# Side-chain preferences of an antibody Fv against an Acinetobacter Nudix hydrolase domain-containing protein

The starting design is an antibody Fv that sits across strands and loops of a Nudix hydrolase domain-containing protein from Acinetobacter. All structures and binding outcomes described here are computed rather than measured.

Target sequence: MSKQFQRDFGVYCCPHIFHKEKPVLVVVRDEDCDWQFLCGNDTDDECHYVGVGHLLDRDTSLEALVNLEKNTGAERDDIEQVWKYFDLA

Starting design: VH: QVQLVQSGAEVKKPGSSVKVSCKASGGSFRISVFSWVRQAPGQGLEYLGWIKVLYGSTKYNEKFKGRVTITADKSTSTAYMELSSLRSEDTAVYYCARSFGLLGNDAGLMYWGQGTMVTVSS VL: DVVMTQSPLSLPVTLGQPASISCRSSQSLLDKYGVTLLYWFQQRPGQSPRRLIFKASNLDSGVPDRFSGSGSGTDFTLKISRVEAEDVGVYYCMQSVQLEPTFGQGTKLEIK

Predicted complex (target, then binder):
């Protein structure tokens, strides 16, 4: 079986993603091992902590990121593009 | 390796301004939050504010109301903190610190610069 | 503002003996998602602060396992099981539940 996100696994997402206003365009696994799912747009509002299954239900392309390592990220220009990986640290 | 290298020590007169730089290397500059923290001689740590590099958005400690400006220059991978209307009590070591991501209230503060001594005296 | 109170402020310890530093917050450091936003830093003489522990009990990479963090709600403890000479310095707790983080006053650890 391929590695998969557990549906109730907690991740952070920006408010624009939480409220279904913007797609996920940047994903980061930071130095604290937290996952951040981001649209790339600014906000003054607090981020949300959700079960990742809620994000996967909206966008199955996020499954490709399950093996993202600590201190790495992935970004794309729009939902039709492939992920471009980068090191955070 | 992530490194933060700050500008050198400064001696300033009251009423002037100082701008401290923090050059980052390693990792993603644009997907970073840079925080500034100071430490007066013999005192503890005091948080000044942060910048989300990707957006340019900032948040400042109300104690410094209007005197602190934090900026970032993506082309040089350098964050800046400027403190205006300097007073003798602003004499301190000023540190930059870095966290990855866009969680502005995540003061993880994992990576620190070496500090910049700013002395304010007549 | 969340006030962070450390005790003791000065902690002389004999080499090889344990040390314990307390940090108390004026309000719960548990965010609305059940994550405890409490951090510990070490500042050796003449050096920048170094993060030791994130989210109350998680050791950062490269931090010796003689360091441990515990606690919940408003009361937190940093422990060193066997103090070594390199542990001399000032230890700070910090909260990040609010948009503006605040630090405790620091605990100076010294060798007797």
């Amino acid at each position: 079986m391929s590695k998969q996100f557990q549906r109730d696994f907690g991740v952070y997402c920006c408010p624009h993603i939480f409220h279904k206003e913007k797609p996920v365009l940047v994903v980061v696994r930071d130095e604290d091992c937290d996952w951040q799912f981001l649209c790339g747009n600014d906000t003054d509002d607090e981020c949300h902590y959700v079960g990742v299954g809620h994000l996967l239900d909206r966008d199955t392309s996020l499954e490709a990121l399950v093996n993202l390592e600590k201190n790495t990220g992935a970004e794309r220009d729009d939902i039709e593009q492939v992920w471009k990986y980068f090191d955070l640290a | 390796q992530v490194q933060l290298v700050q500008s050198g020590a400064e001696v300033k007169k009251p009423g002037s301004s100082v701008k401290v730089s923090c050059k980052a290397s390693g990792g993603s500059f644009r997907i970073s939050v840079f925080s500034w923290v100071r430490q007066a001689p013999g005192q503890g740590l005091e948080y000044l504010g942060w910048i989300k590099v990707l957006y340019g958005s900032t948040k400042y400690n109300e104690k410094f109301k209007g005197r602190v400006t934090i900026t970032a220059d993506k082309s040089t991978s350098t964050a800046y903190m400027e403190l205006s209307s300097l007073r003798s009590e602003d004499t301190a070591v000023y540190y930059c610190a870095r966290s990855f991501g866009l969680l502005g209230n995540d003061a993880g503060l994992m990576y620190w610069g070496q500090g910049t001594m700013v002395t304010v005296s007549s | 503002d969340v006030v962070m109170t450390q005790s003791p402020l000065s902690l002389p310890v004999t080499l090889g003996q344990p040390a314990s530093i307390s940090c108390r917050s004026s309000q719960s450091l548990l965010d609305k998602y059940g994550v405890t936003l409490l951090y510990w830093f070490q500042q050796r003489p003449g050096q920048s602060p170094r993060r030791l522990i994130f989210k109350a009990s998680n050791l950062d990479s490269g931090v010796p396992d003689r360091f441990s963090g515990s606690g919940s709600g408003t009361d937190f403890t940093l422990k060193i099981s066997r103090v070594e000479a390199e542990d001399v310095g000032v230890y700070y707790c910090m909260q990040s539940v609010q948009l503006e983080p605040t630090f405790g006053q620091g605990t100076k650890l010294e060798i007797k």

Binder residues carry the prefix H: (heavy chain) or L: (light chain), and target residues carry none. Numbering is sequential along each chain.

In CDR-H1, H:Ser28 and H:Ile31 meet a hydrophobic patch formed by Phe86 and Leu88, while H:Arg30 pairs with Glu75. CDR-H2 reaches the loop around Asp42. CDR-H3 lays H:Phe100 against Leu88 and Ala89, and H:Leu103 against Tyr12, Gln36 and Cys47. The acidic stretch from Asp30 to Asp34 faces both chains, forming salt bridges with L:Arg51 and L:Lys55 but also lying near the like-charged H:Asp106. In CDR-L1, L:Lys32 pairs with Glu46 and L:Tyr33 rests on His48 and Tyr49.

## 1. Heavy-chain serine 99 to tyrosine

By the model's reckoning, changing H:serine 99 to tyrosine gives about as good a binder as the running best, here the starting design. The serine in CDR-H3 only grazes Glu31, whereas the tyrosine lies against Asp30 and Asp32 and hydrogen-bonds to Asp30. Hydrogen bonds from H:Phe100 to Glu31 and from H:Lys52 to Thr43 disappear, so gains and losses may cancel. The serine stays.

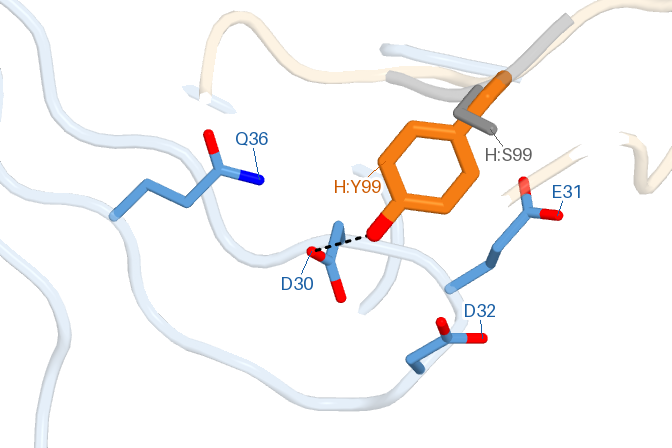
H:serine 99 to tyrosine beside Asp30, Glu31, Asp32 and Gln36, with the old side chain gray, the new one orange and target residues blue. Dashes in these pictures mark polar contacts in a single prediction; only those that persist from model to model count as bonds in the text.

## 2. Heavy-chain glycine 108 to arginine, light-chain tyrosine 33 to phenylalanine

The predicted outcome of H:glycine 108 to arginine with L:tyrosine 33 to phenylalanine is a gain in binding. The glycine in CDR-H3 has no stable contact, but the arginine forms salt bridges with Asp30, Glu31 and Asp32, and H:Asp106 is no longer close to Asp32. L:Phe33 keeps its ring on Tyr49 while giving up the hydrogen bond to the Cys47 backbone. Charge complementarity is a plausible cause, although this trial cannot separate the two substitutions. Both enter the running best.

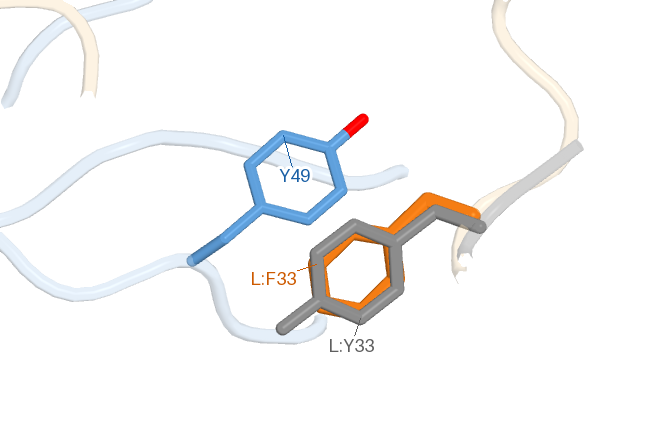
L:tyrosine 33 to phenylalanine beside Tyr49, with the old binder laid onto the new pose.

## 3. Heavy-chain arginine 108 to glycine, light-chain phenylalanine 54 to tyrosine

Predicted affinity for H:arginine 108 to glycine with L:phenylalanine 54 to tyrosine is severely compromised. The first substitution removes the charge that engages the acidic stretch, and the second adds a hydroxyl to a framework ring touching Asp32. The variant cannot be placed reliably on the target, so its contacts are unknown and the lost charge is only a suspected cause. Neither substitution is kept.

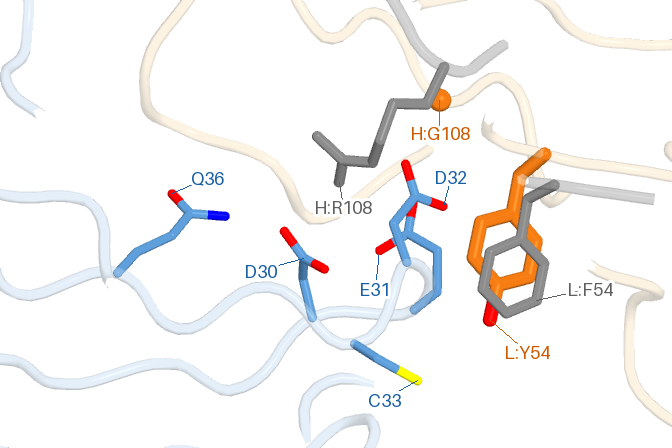
H:arginine 108 to glycine and L:phenylalanine 54 to tyrosine, with Asp30, Glu31, Asp32, Cys33 and Gln36.

## 4. Heavy-chain phenylalanine 100 to lysine

The expected effect of H:phenylalanine 100 to lysine is that binding gets much weaker. The phenylalanine covers Leu88 and Ala89 while its backbone hydrogen-bonds to Glu31. No trustworthy pose emerges with lysine, but a flexible, charged side chain is presumably a poor cover for this nonpolar surface. The phenylalanine stays.

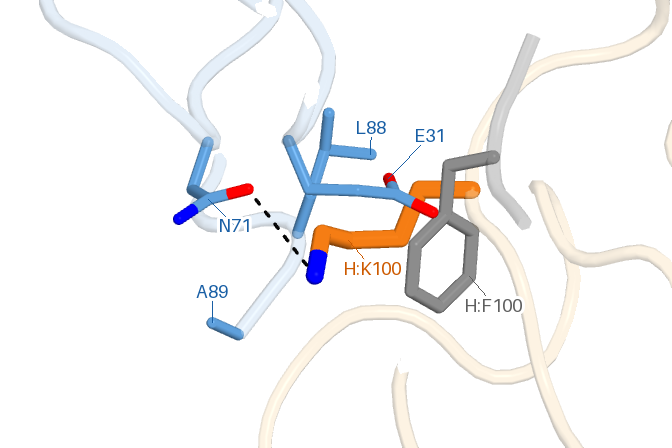
H:phenylalanine 100 to lysine, with Glu31, Asn71, Leu88 and Ala89.

## 5. Heavy-chain phenylalanine 100 to arginine

By the model's reckoning, H:phenylalanine 100 to arginine yields a far weaker binder than the running best. Again the ring that meets Leu88 and Ala89 is gone, and the arrangement of the complex is uncertain. Even a flat guanidinium group seems unable to replace it, which suggests that nearby Glu31 does not make this a site for positive charge. The substitution is dropped.

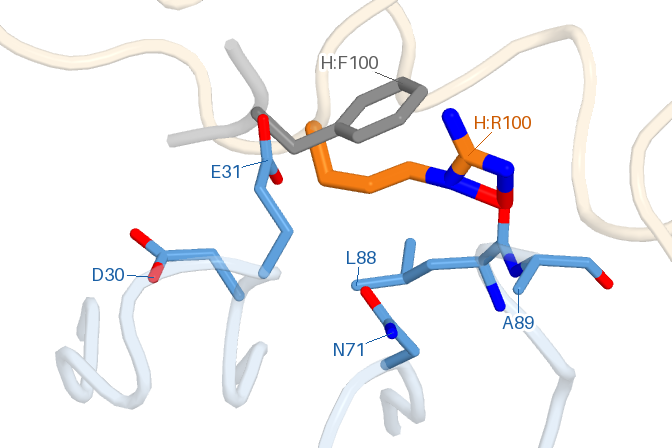
H:phenylalanine 100 to arginine, with Asp30, Glu31, Asn71, Leu88 and Ala89.

## 6. Heavy-chain serine 28 to alanine

The computed outcome of H:serine 28 to alanine is a gain in binding. The backbone hydrogen bond with Leu88 persists, and the alanine adds contact with Phe86. A methyl group probably suits this hydrophobic patch better than a hydroxyl, which is costly to shield from water without a partner. H:Ala28 joins the running best.

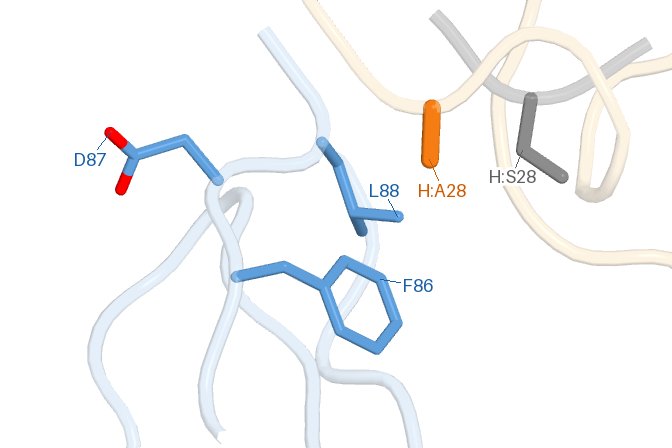
H:serine 28 to alanine beside Phe86, Asp87 and Leu88.

## 7. Light-chain phenylalanine 33 to methionine

Modelled affinity for L:phenylalanine 33 to methionine is compromised. In the current running best, the ring touches Tyr12, Cys47, His48 and Tyr49, whereas methionine reaches only Cys47 and Tyr49. The narrower chain appears to fill the site less well, and new contacts elsewhere, including a salt bridge from H:Lys52 to Asp42, do not compensate. L:Phe33 remains.

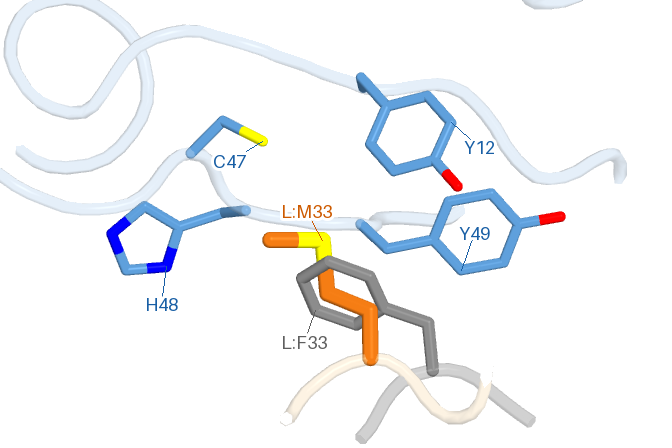
L:phenylalanine 33 to methionine, with Tyr12, Cys47, His48 and Tyr49.

## 8. Heavy-chain phenylalanine 100 to tyrosine

The predicted effect of H:phenylalanine 100 to tyrosine is that binding gets weaker. The tyrosine still touches Leu88 and hydrogen-bonds to its backbone, but leaves Ala89. Meanwhile H:Ala28 loses its own backbone bond with Leu88, and H:Arg108 exchanges Glu31 for Asp34. The hydroxyl thus seems to gain its bond at the expense of neighbouring interactions, and the tyrosine is not adopted.

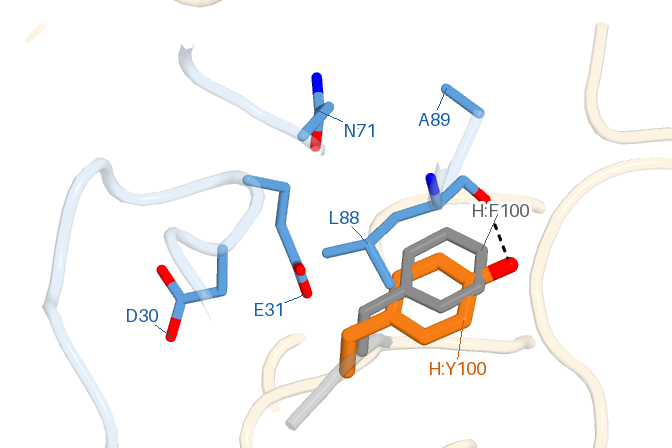
H:phenylalanine 100 to tyrosine, with Asp30, Glu31, Asn71, Leu88 and Ala89.

## 9. Heavy-chain arginine 108 to glycine

By the model's reckoning, H:arginine 108 to glycine makes a much weaker binder than the running best. The salt bridges with Asp30, Glu31 and Asp32 give way to glancing contact, and the hydrogen bond from L:Ser61 to Lys70 is lost too. Made alone, this reversal isolates the arginine's importance and supports the charge-based reading of trials 2 and 3. The arginine is retained.

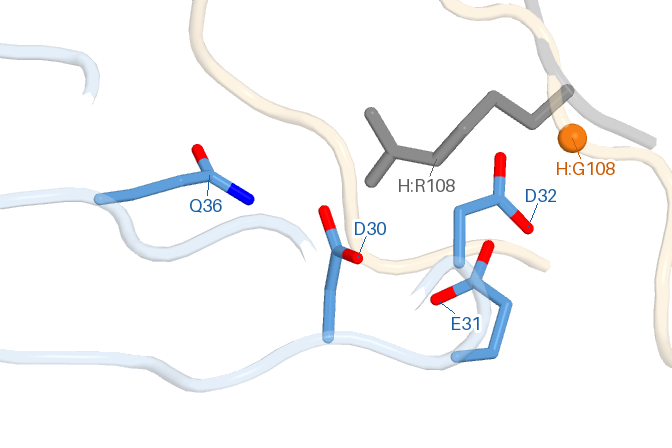
H:arginine 108 to glycine, with Asp30, Glu31, Asp32 and Gln36.

## 10. Heavy-chain leucine 103 to tyrosine and methionine 110 to asparagine

The predicted outcome of H:leucine 103 to tyrosine with H:methionine 110 to asparagine is a loss of binding. The leucine nestles among Tyr12, Cys13, Cys14, Gln36, Leu38 and Cys47. Tyrosine keeps the backbone bond to Gln36 and reaches Thr43, but loses Tyr12 and Cys13. Asparagine preserves the methionine's contact with Glu31 and adds a hydrogen bond to Asp32. A poorer fit of the bulky ring is plausible, though either substitution could be responsible, and neither is carried forward.

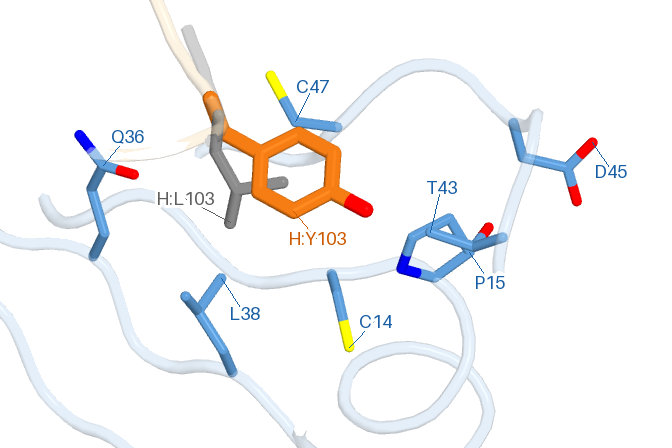
H:leucine 103 to tyrosine, with target residues including Cys14, Gln36, Leu38, Thr43 and Cys47.

## 11. Heavy-chain arginine 108 to tyrosine

Computed affinity for H:arginine 108 to tyrosine is heavily compromised. Tyrosine leans against Asp32 but cannot form the arginine's salt bridges, and L:Ser61 again parts from Lys70. Since a large neutral residue and glycine both fare badly, the acidic stretch appears to need charge more than bulk. The running best is unchanged.

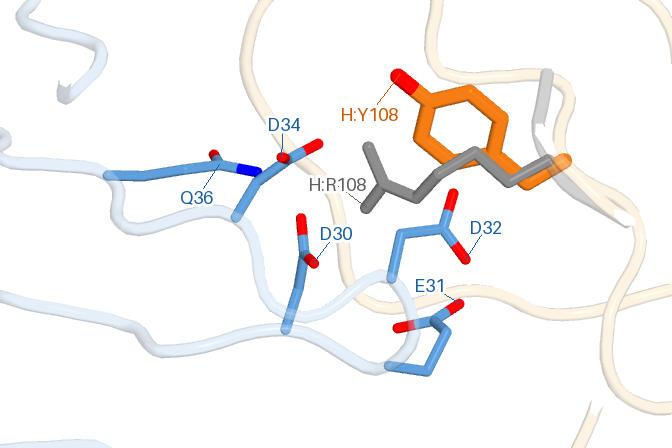
H:arginine 108 to tyrosine, with Asp30, Glu31, Asp32, Asp34 and Gln36.

## 12. Light-chain phenylalanine 54 to tryptophan

The expected effect of L:phenylalanine 54 to tryptophan is that binding gets far weaker. Both rings touch Asp32, so the direct contact does not explain the loss. The larger indole may displace its neighbours, since H:Arg108 trades Glu31 for Asp34, as in trial 8, and L:Ser61 releases Lys70. The phenylalanine is kept.

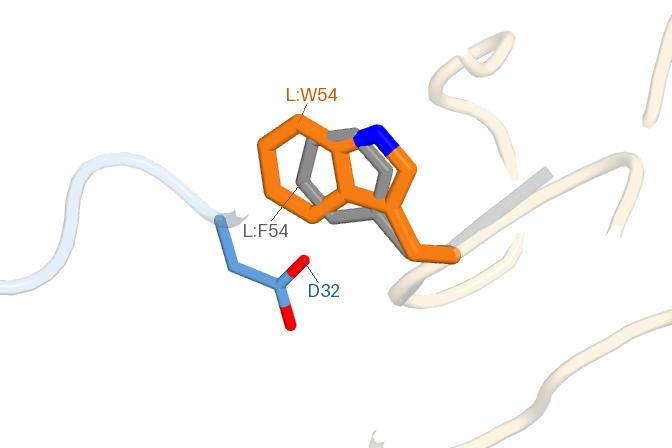
L:phenylalanine 54 to tryptophan beside Asp32.

## 13. Light-chain lysine 32 to phenylalanine

By the model's reckoning, L:lysine 32 to phenylalanine produces a weaker binder than the running best. The lysine forms a salt bridge with Glu46, whereas the phenylalanine finds no lasting partner. Losing that pair probably outweighs the contacts that CDR-H2 gains with Gly40 and Asp42. The lysine stays.

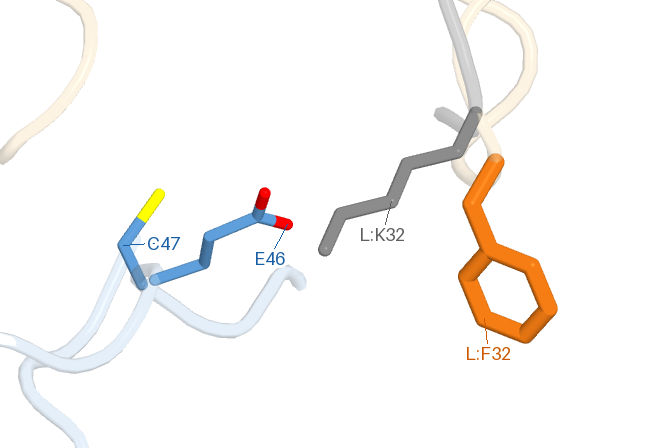
L:lysine 32 to phenylalanine, with Glu46 and Cys47.

## 14. Heavy-chain isoleucine 31 to tyrosine

The modelled outcome of H:isoleucine 31 to tyrosine is a large gain in binding. The isoleucine touches Val28, Phe86 and Leu88. Tyrosine holds on to Phe86 and Leu88, meets Val26 in place of Val28, and hydrogen-bonds to Glu75. It seems to suit both the hydrophobic patch and its acidic neighbour, and unlike the tyrosine of trial 8 it costs no contacts elsewhere. H:Tyr31 enters the running best.

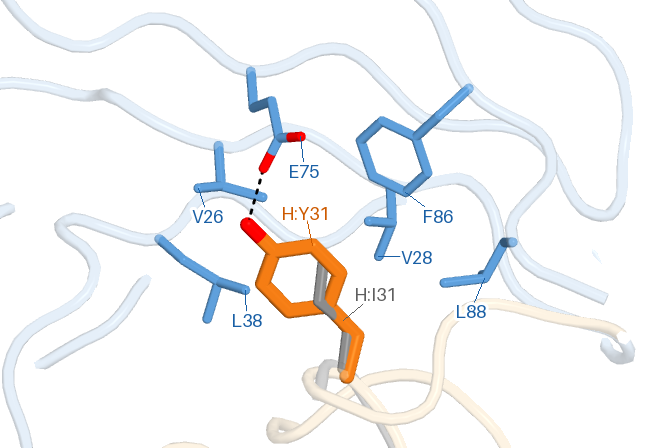
H:isoleucine 31 to tyrosine, with Val26, Val28, Leu38, Glu75, Phe86 and Leu88.

## 15. Heavy-chain tyrosine 31 to proline

Predicted affinity for H:tyrosine 31 to proline is sharply compromised. Proline offers neither the aromatic surface that meets Val26, Phe86 and Leu88 nor a hydroxyl for Glu75. It may also distort CDR-H1, although no dependable structure is available to check this. The tyrosine remains.

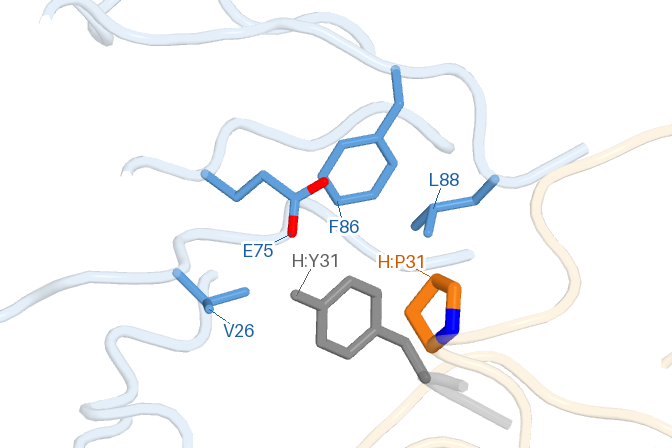
H:tyrosine 31 to proline, with Val26, Glu75, Phe86 and Leu88.

## 16. Heavy-chain methionine 110 to histidine, light-chain phenylalanine 33 to valine

The expected effect of H:methionine 110 to histidine with L:phenylalanine 33 to valine is that binding gets weaker. Histidine stays against Glu31 and adds a hydrogen bond to it, while valine keeps only Tyr49, losing Tyr12, Cys47 and His48. The reduced coverage echoes trial 7 and may explain the result, but the histidine's share is unknown. Both substitutions are set aside.

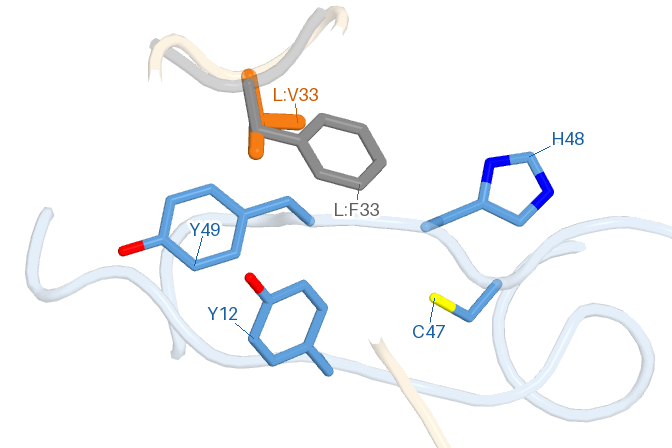
L:phenylalanine 33 to valine, with Tyr12, Cys47, His48 and Tyr49.

## The overall best and what the target favors

The highest-ranked variant is that of trial 14, which has a confidently modelled interface and is predicted to bind far better than the start. It carries H:serine 28 to alanine, H:isoleucine 31 to tyrosine, H:glycine 108 to arginine and L:tyrosine 33 to phenylalanine.

Final design: VH: QVQLVQSGAEVKKPGSSVKVSCKASGGAFRYSVFSWVRQAPGQGLEYLGWIKVLYGSTKYNEKFKGRVTITADKSTSTAYMELSSLRSEDTAVYYCARSFGLLGNDARLMYWGQGTMVTVSS VL: DVVMTQSPLSLPVTLGQPASISCRSSQSLLDKFGVTLLYWFQQRPGQSPRRLIFKASNLDSGVPDRFSGSGSGTDFTLKISRVEAEDVGVYYCMQSVQLEPTFGQGTKLEIK

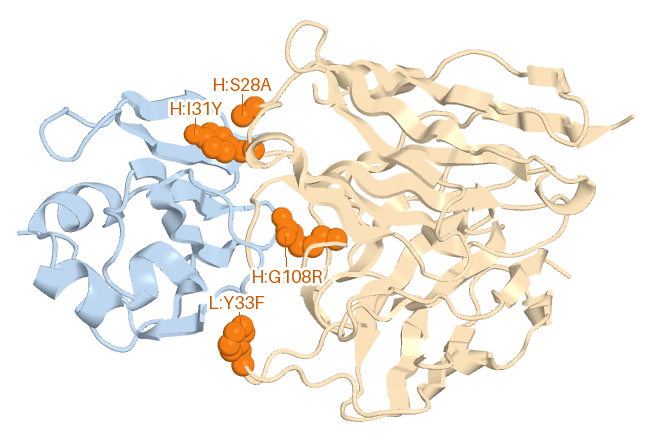
The whole final complex, with the target pale blue, the binder pale orange and side chains that differ from the start as orange spheres.

The predictions favor nonpolar cover for Phe86, Leu88 and Ala89, supplied by the small H:Ala28, the plain ring of H:Phe100 and the ring of H:Tyr31, whose hydroxyl reaches Glu75. They favor positive charge facing the acidic residues, above all H:Arg108, which pairs with Glu31 in the final model, and also L:Lys32 opposite Glu46. Around Tyr12 and Cys47 they favor the aromatic L:Phe33 and, less certainly, the aliphatic H:Leu103.

They disfavor charge or a hydroxyl at H:Phe100, neutral replacements for H:Arg108 or L:Lys32, proline at H:Tyr31, smaller nonaromatic residues at L:Phe33 and tryptophan at L:Phe54. An added hydrogen bond is by itself a poor guide to predicted binding, and appears most useful where the surrounding packing and charge pairs survive.